# Mutating a minibinder against a YCII-related domain

The target was a YCII-related domain-containing protein from Chlorellaceae.

Target sequence: MQASAASGNTYHVLQYKFVPDMETKRAPVRQAHLDYLKNLADEKKLAMGGALVEPLDSSLLIFRNISKEEVEKIAVEDPYTKGDLVAEWTVRRYMRVVGDAE

Starting binder sequence: GLSPEENERGRLEMQEAAKEARAEAEKYAGDPEKLREIHRRLEAKLESLRGKMDPEEAERVIHMRLVKFKFESEKLEKAR

The predicted pose of the binder on its target:
């Protein structure tokens, strides 16, 4: 029996690794990125999104109820990716065991 | 293994290869056969660069570059 089967939700985690000097380099596109993420959250696709800081070197974005392919399309269209600020990313299926990330 | 500087140089080489492939692809919007040829050449070029990065990181960067080119290429196929 799967631990998260009661909710019926599926999740994927998108992790970005940022380029060096991200704090400076993101300045011209940061607001576009935040607006992009807000739209995804309003559509109920993005459950939680944020960046790892001290240092600012990576991002963790948790999506719900969309396919791996759709998450990859989201990553490709992200202003950060279009701006060459993402050195690499991965997308993996995520099993939610605890926490309310509806 | 590779120094951080060598690894970053390898990553930038892969990025440049992908940019060159994208620029070539833009010349052939609406031509799916040519776009598939460019995709195959990009894949081969990225494979030739694999040894210039840490193996696991190279795999992730190559995957990202090919996925990005796939979606960009799909848009160019529909541009006609």

All structures and binding effects described here were predicted by computation, not measured.

## Round 1: E8L/K19L

With E8L/K19L in the binder's first helix, the modelled interaction became much weaker. Binder Glu8 had rested against target Pro20, and Lys19 had formed a salt bridge with target Asp84. Leucine cannot form that bridge, but the mutant could not be placed reliably on the target, so its contacts offered no explanation.

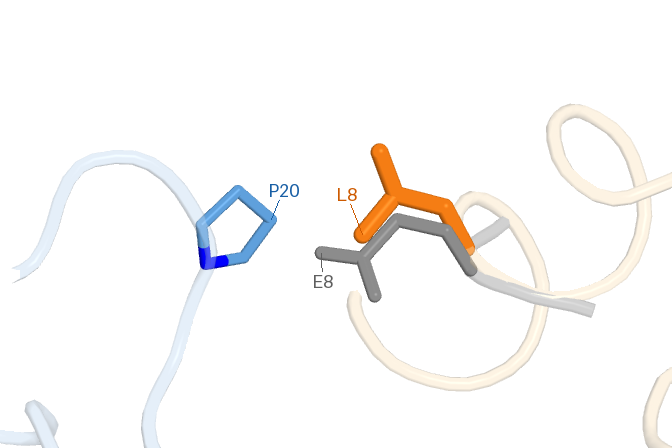
E8L beside target Pro20, with the old side chain in gray, the new one in orange and the target in blue. Throughout, dashed lines are the polar contacts of just the one model drawn; the text goes by what most predictions agree on, which may be fewer bonds.

## Round 2: E57R

E57R, in the third helix, strengthened the modelled interaction and became part of the parent sequence. Binder Glu57 had paired with target Lys17 while lying close to the target's negative Glu88. Arginine reversed that arrangement, packing and forming a salt bridge with Glu88 at the price of a like charge near Lys17. Satisfying Glu88 apparently mattered more.

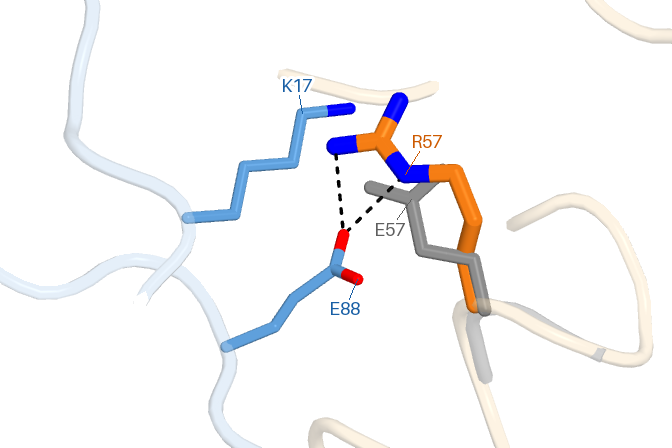
E57R with target Lys17 and Glu88.

## Round 3: E8L/F71H

E8L/F71H weakened the modelled interaction sharply. Binder Leu8 lost hold of target Pro20. Binder Phe71 had lain across target Glu72, Lys73 and Val76, and histidine kept only Val76 while adding a hydrogen bond to Glu77. Lost packing at either site could have been responsible.

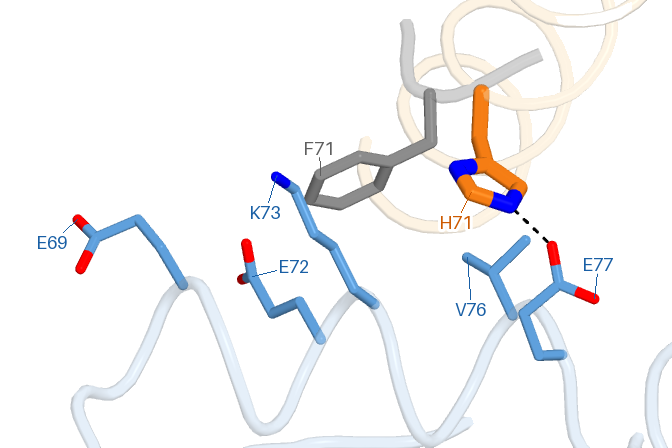
F71H with target Glu72, Lys73, Val76 and Glu77.

## Round 4: K68R/F71Y

After K68R/F71Y, the modelled interaction was essentially unchanged, and neither mutation was kept. Binder Arg68 gained a salt bridge to target Asp84 and a hydrogen bond to the Thr81 backbone, while binder Tyr71 bonded to the backbone of target Glu69. The bridge from binder Lys70 to Glu69 disappeared, perhaps offsetting those gains.

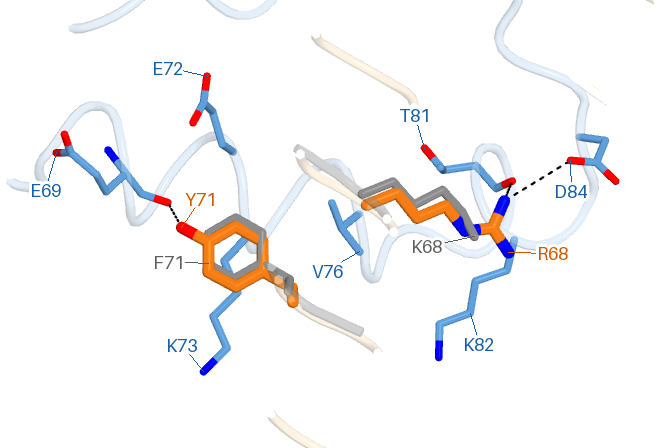
K68R/F71Y with target Glu69, Val76, Thr81 and Asp84.

## Round 5: Q15F/K70M

Q15F/K70M gave a far weaker modelled interaction. Binder Phe15 still touched target Asp84, but now set a nonpolar ring against a carboxylate, and binder Lys19 lost its bridge to that residue. Met70 also gave up the bridge to target Glu69. Leaving these acids less well paired was a plausible cause.

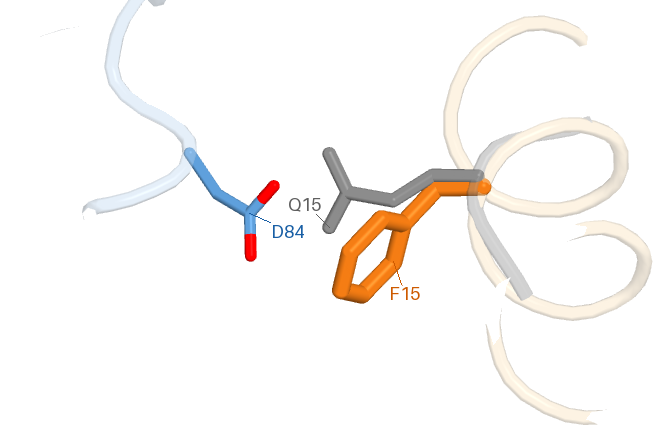
Q15F beside target Asp84.

## Round 6: E8K

On its own, E8K made the modelled interaction much weaker. Lysine did not maintain the contact that binder Glu8 had made with target Pro20. That small contact hardly explained so large an effect, and the charge reversal may also have disturbed the binder itself.

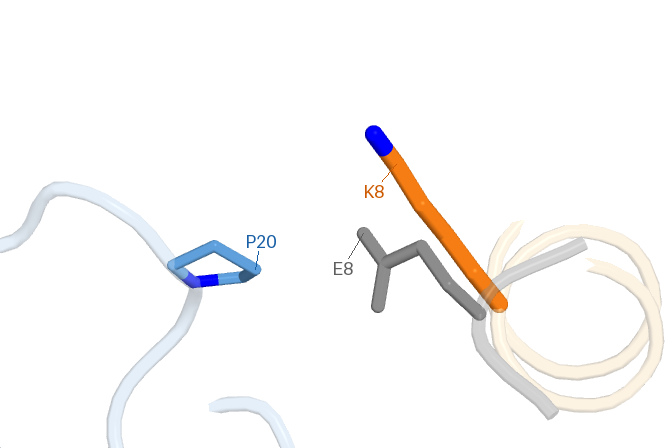
E8K beside target Pro20.

## Round 7: V67Y/K70N

With V67Y/K70N, the modelled interaction weakened greatly. Binder Tyr67 retained valine's contacts with target Glu72 and Trp89 and reached Val76, while binder Phe71 shifted from target Glu72 toward Glu77, suggesting crowding. Asn70 lost the bridge to target Glu69, and target Asp84 switched partners from binder Lys19 to Arg65. The two mutations' effects could not be separated.

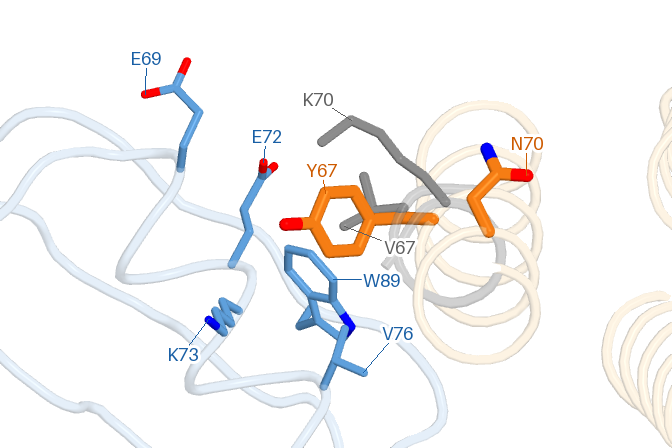
V67Y/K70N with target Glu69, Glu72, Val76 and Trp89.

## Round 8: F71Y

F71Y alone left the modelled interaction about where it was and was not adopted. The tyrosine formed a hydrogen bond to the backbone of target Glu69 and stayed against Lys73 and Val76, but lost phenylalanine's packing with target Glu72. It looked like an even trade.

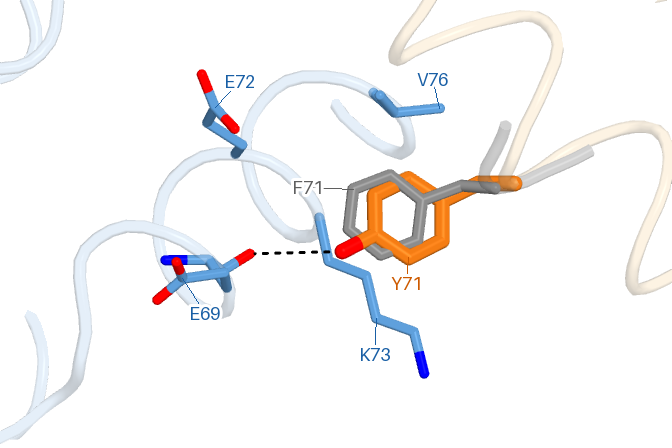
F71Y with target Glu69, Glu72, Lys73 and Val76.

## Round 9: R57N

R57N produced a much weaker modelled interaction. The short, neutral asparagine only grazed target Glu88, where arginine had both packed and paired its charge. This suggested that arginine's benefit in round 2 came from actively engaging Glu88, beyond simply removing a repulsion.

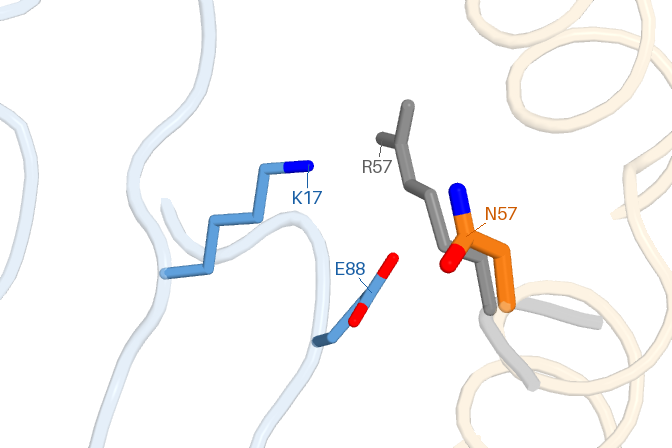
R57N with target Lys17 and Glu88.

## Round 10: R65Q/F71Y

The modelled interaction grew stronger with R65Q/F71Y, and both mutations entered the parent sequence. Binder Tyr71 behaved as in round 8, where it had been neutral, which pointed to R65Q as the deciding difference. Binder Arg65 had only brushed target Asp84 and Val86, and glutamine made no lasting contact.

The effect was probably indirect. Binder Lys68 left target Val76 and paired with Asp84, while binder Met64 reached target Val86. Removing a nearby positive charge may have let them settle there.

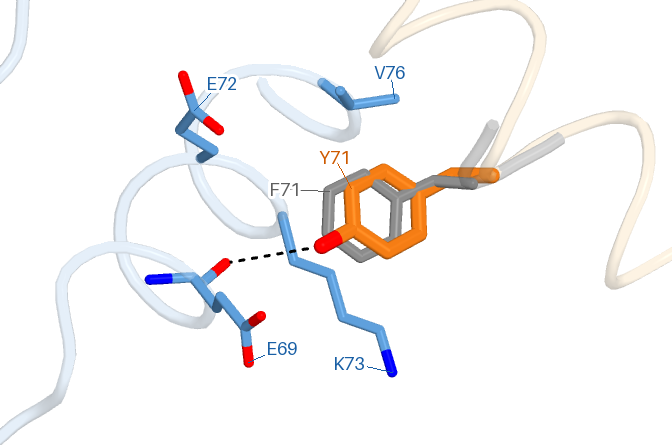
F71Y alongside target Glu69, Glu72, Lys73 and Val76.

## Round 11: K19N

K19N made no appreciable difference to the modelled interaction, so the parent sequence kept lysine. A hydrogen bond from asparagine replaced the salt bridge to target Asp84. A neutral polar partner seemed sufficient here, perhaps because binder Lys68 now supplied a countercharge.

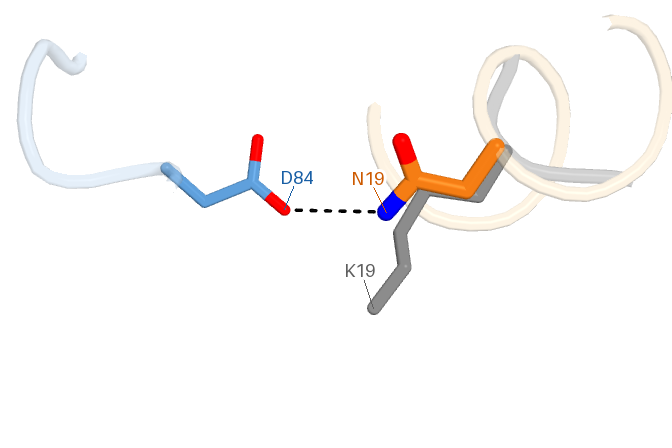
K19N beside target Asp84.

## Round 12: H63I

H63I weakened the modelled interaction. Binder His63 had leaned on target Glu72 and hydrogen-bonded to it, whereas isoleucine, with no side-chain donor, found no stable contact. Binder Met64 also slipped off target Val86. The position appeared to need a polar group facing the acid.

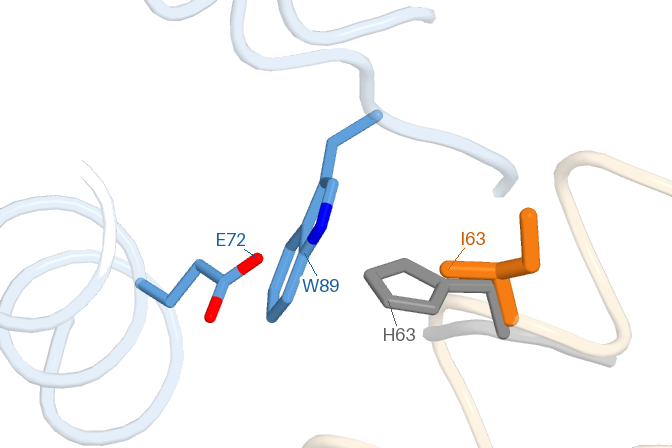
H63I with target Glu72 and Trp89.

## Round 13: R60F/M64F

R60F/M64F left the modelled interaction far weaker. Binder Phe60 lay against target Glu88 and Thr90 but could not replace arginine's salt bridge to Glu88. Binder Phe64 kept methionine's contacts from target Val86 through Trp89 and added Thr81. The missing charge, a poor fit of the rigid ring at 64, or both may have outweighed the extra contact.

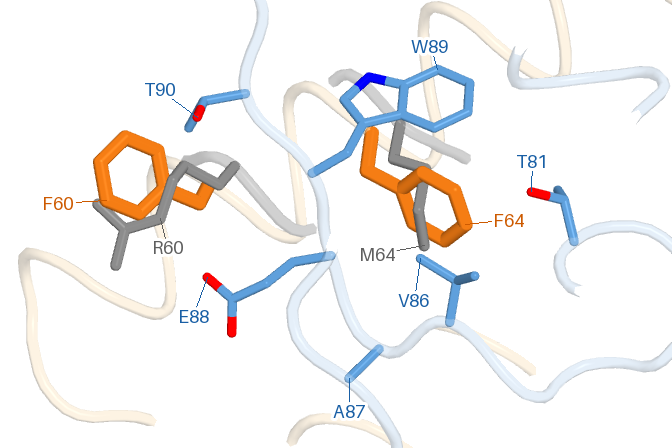
R60F/M64F with target Thr81 and Val86 through Thr90.

## Round 14: E8K/V67N

E8K/V67N greatly weakened the modelled interaction. No trustworthy bound arrangement emerged, so the new contacts were unknown. Binder Val67 had sat against target Glu72 and Trp89, and polar asparagine might suit that aromatic surface poorly. However, E8K had been damaging alone and could have accounted for the result.

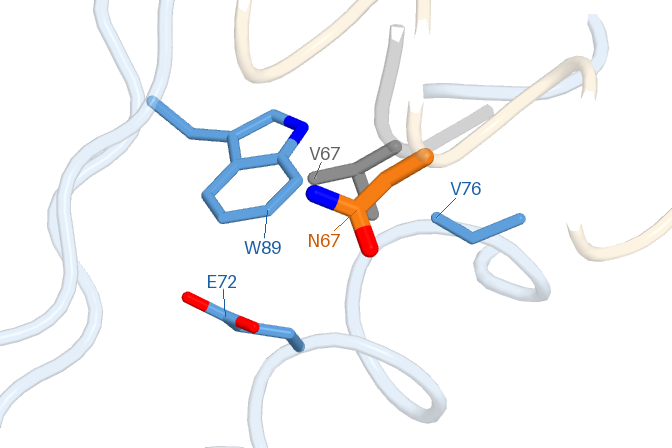
V67N with target Glu72, Val76 and Trp89.

## Round 15: K68R/E72L

K68R/E72L made the modelled interaction stronger, and the pair was carried forward. Binder Arg68 preserved lysine's packing against target Thr81 and bridge to Asp84, and added a hydrogen bond to the Thr81 backbone, as its broad guanidinium group allows. The binder's own residue 72 had no persistent target contact as either glutamate or leucine, though removing an acid might help near this acidic surface. Neither mutation was tested alone, so neither could take the credit.

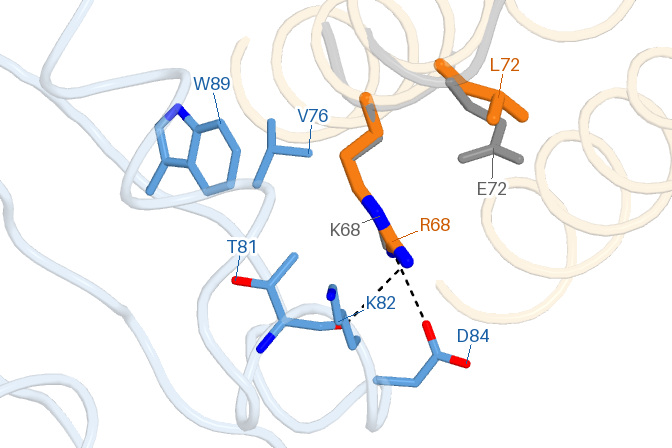
K68R/E72L with target Val76, Thr81, Lys82, Asp84 and Trp89.

## Round 16: R60H/R68V

A weaker modelled interaction followed R60H/R68V. Binder His60 stayed against target Thr90 and offered Glu88 a hydrogen bond in place of a salt bridge. Binder Val68 touched target Trp89 but no longer reached Thr81 or Asp84. Each mutation removed a charge pair, which probably contributed.

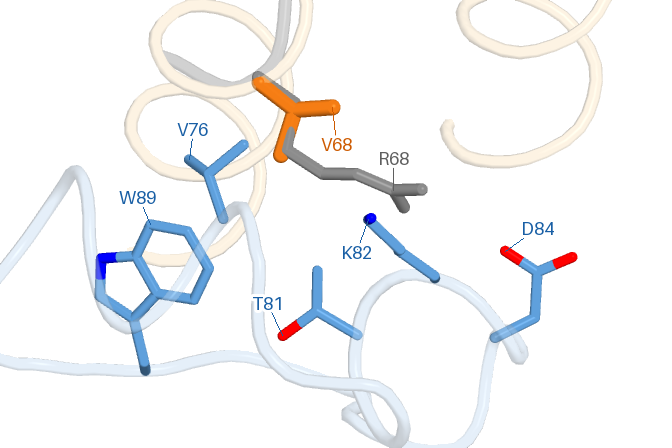
R68V with target Thr81, Asp84 and Trp89.

## Round 17: Q15V/V61M

With Q15V/V61M, the modelled interaction became much weaker. Binder Val15 scarcely reached target Asp84, where the longer glutamine had rested. Binder Met61 gave up valine's packing against target Glu88 and only skimmed Ala87. Both sites appeared to fit less snugly, and either could have driven the loss.

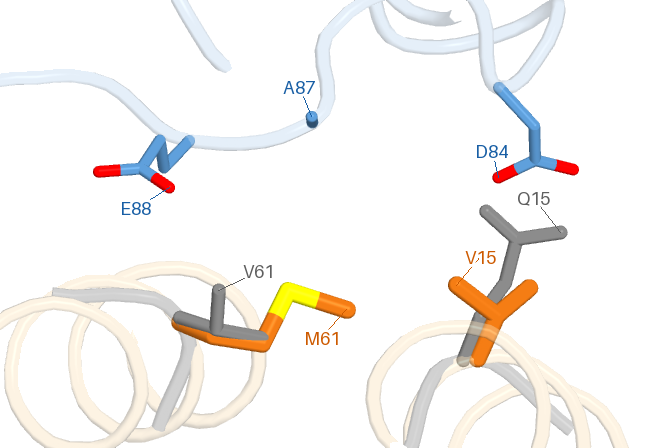
Q15V/V61M with target Asp84, Ala87 and Glu88.

## Round 18: R11Q/M64F

R11Q/M64F also weakened the modelled interaction severely. Binder Gln11 retained arginine's contact with target Ala87, and Phe64 again added target Thr81, but binder Lys19 lost its bridge to target Asp84. Both designs containing Phe64 fared badly, which cast suspicion on the ring, although each also lacked one of the parent's arginines.

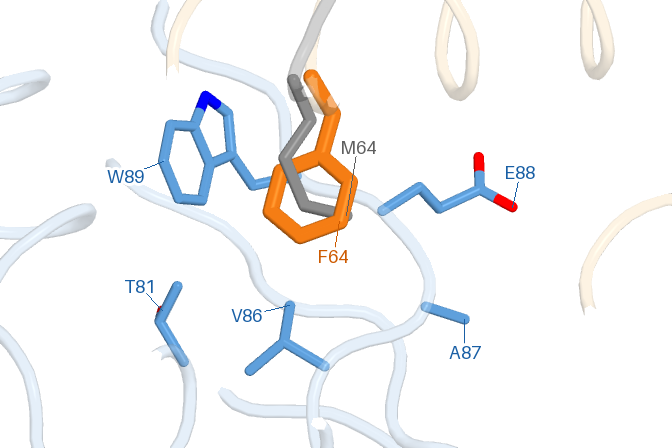
M64F with target Thr81 and Val86 through Trp89.

## The final design

The best design was the one from round 15, carrying E57R/R65Q/K68R/F71Y/E72L. Its modelled interaction was far stronger than that of the starting binder, and its interface was predicted with confidence.

Final binder sequence: GLSPEENERGRLEMQEAAKEARAEAEKYAGDPEKLREIHRRLEAKLESLRGKMDPERAERVIHMQLVRFKYLSEKLEKAR

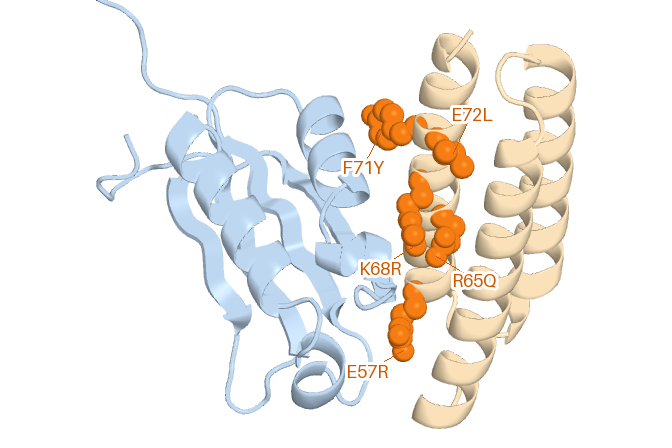
The final complex, with the target in pale blue, the binder in pale orange and the mutated side chains as orange spheres.

## What this target wants from a binder

The predictions favor long, positive side chains facing the target's acids, mostly from the binder's third helix. Binder Arg57 and Arg60 paired with target Glu88, Arg68 with target Asp84, and Lys75 with target Glu77. The evidence was clearest for Arg57, while Lys75 was never varied. Hydrogen-bond donors suited binder position 63, facing target Glu72, and position 19, where lysine and asparagine served target Asp84 about equally.

Between these polar contacts, the predictions favor modest hydrophobic side chains. Binder Val61, Met64 and Val67 together covered the target from Val86 to Trp89, and either phenylalanine or tyrosine at binder position 71 lay over target Lys73 and Val76. On the first helix, they favor keeping Glu8, Arg11 and Gln15 against target Pro20, Ala87 and Asp84, respectively.

The clearest things to avoid, each predicted to weaken binding alone, are lysine at binder position 8, asparagine at 57 and isoleucine at 63. Larger side chains at 61, 64 and 67 and nonpolar ones at 15, 60 and 68 also look unfavorable, though these were only seen in paired mutations.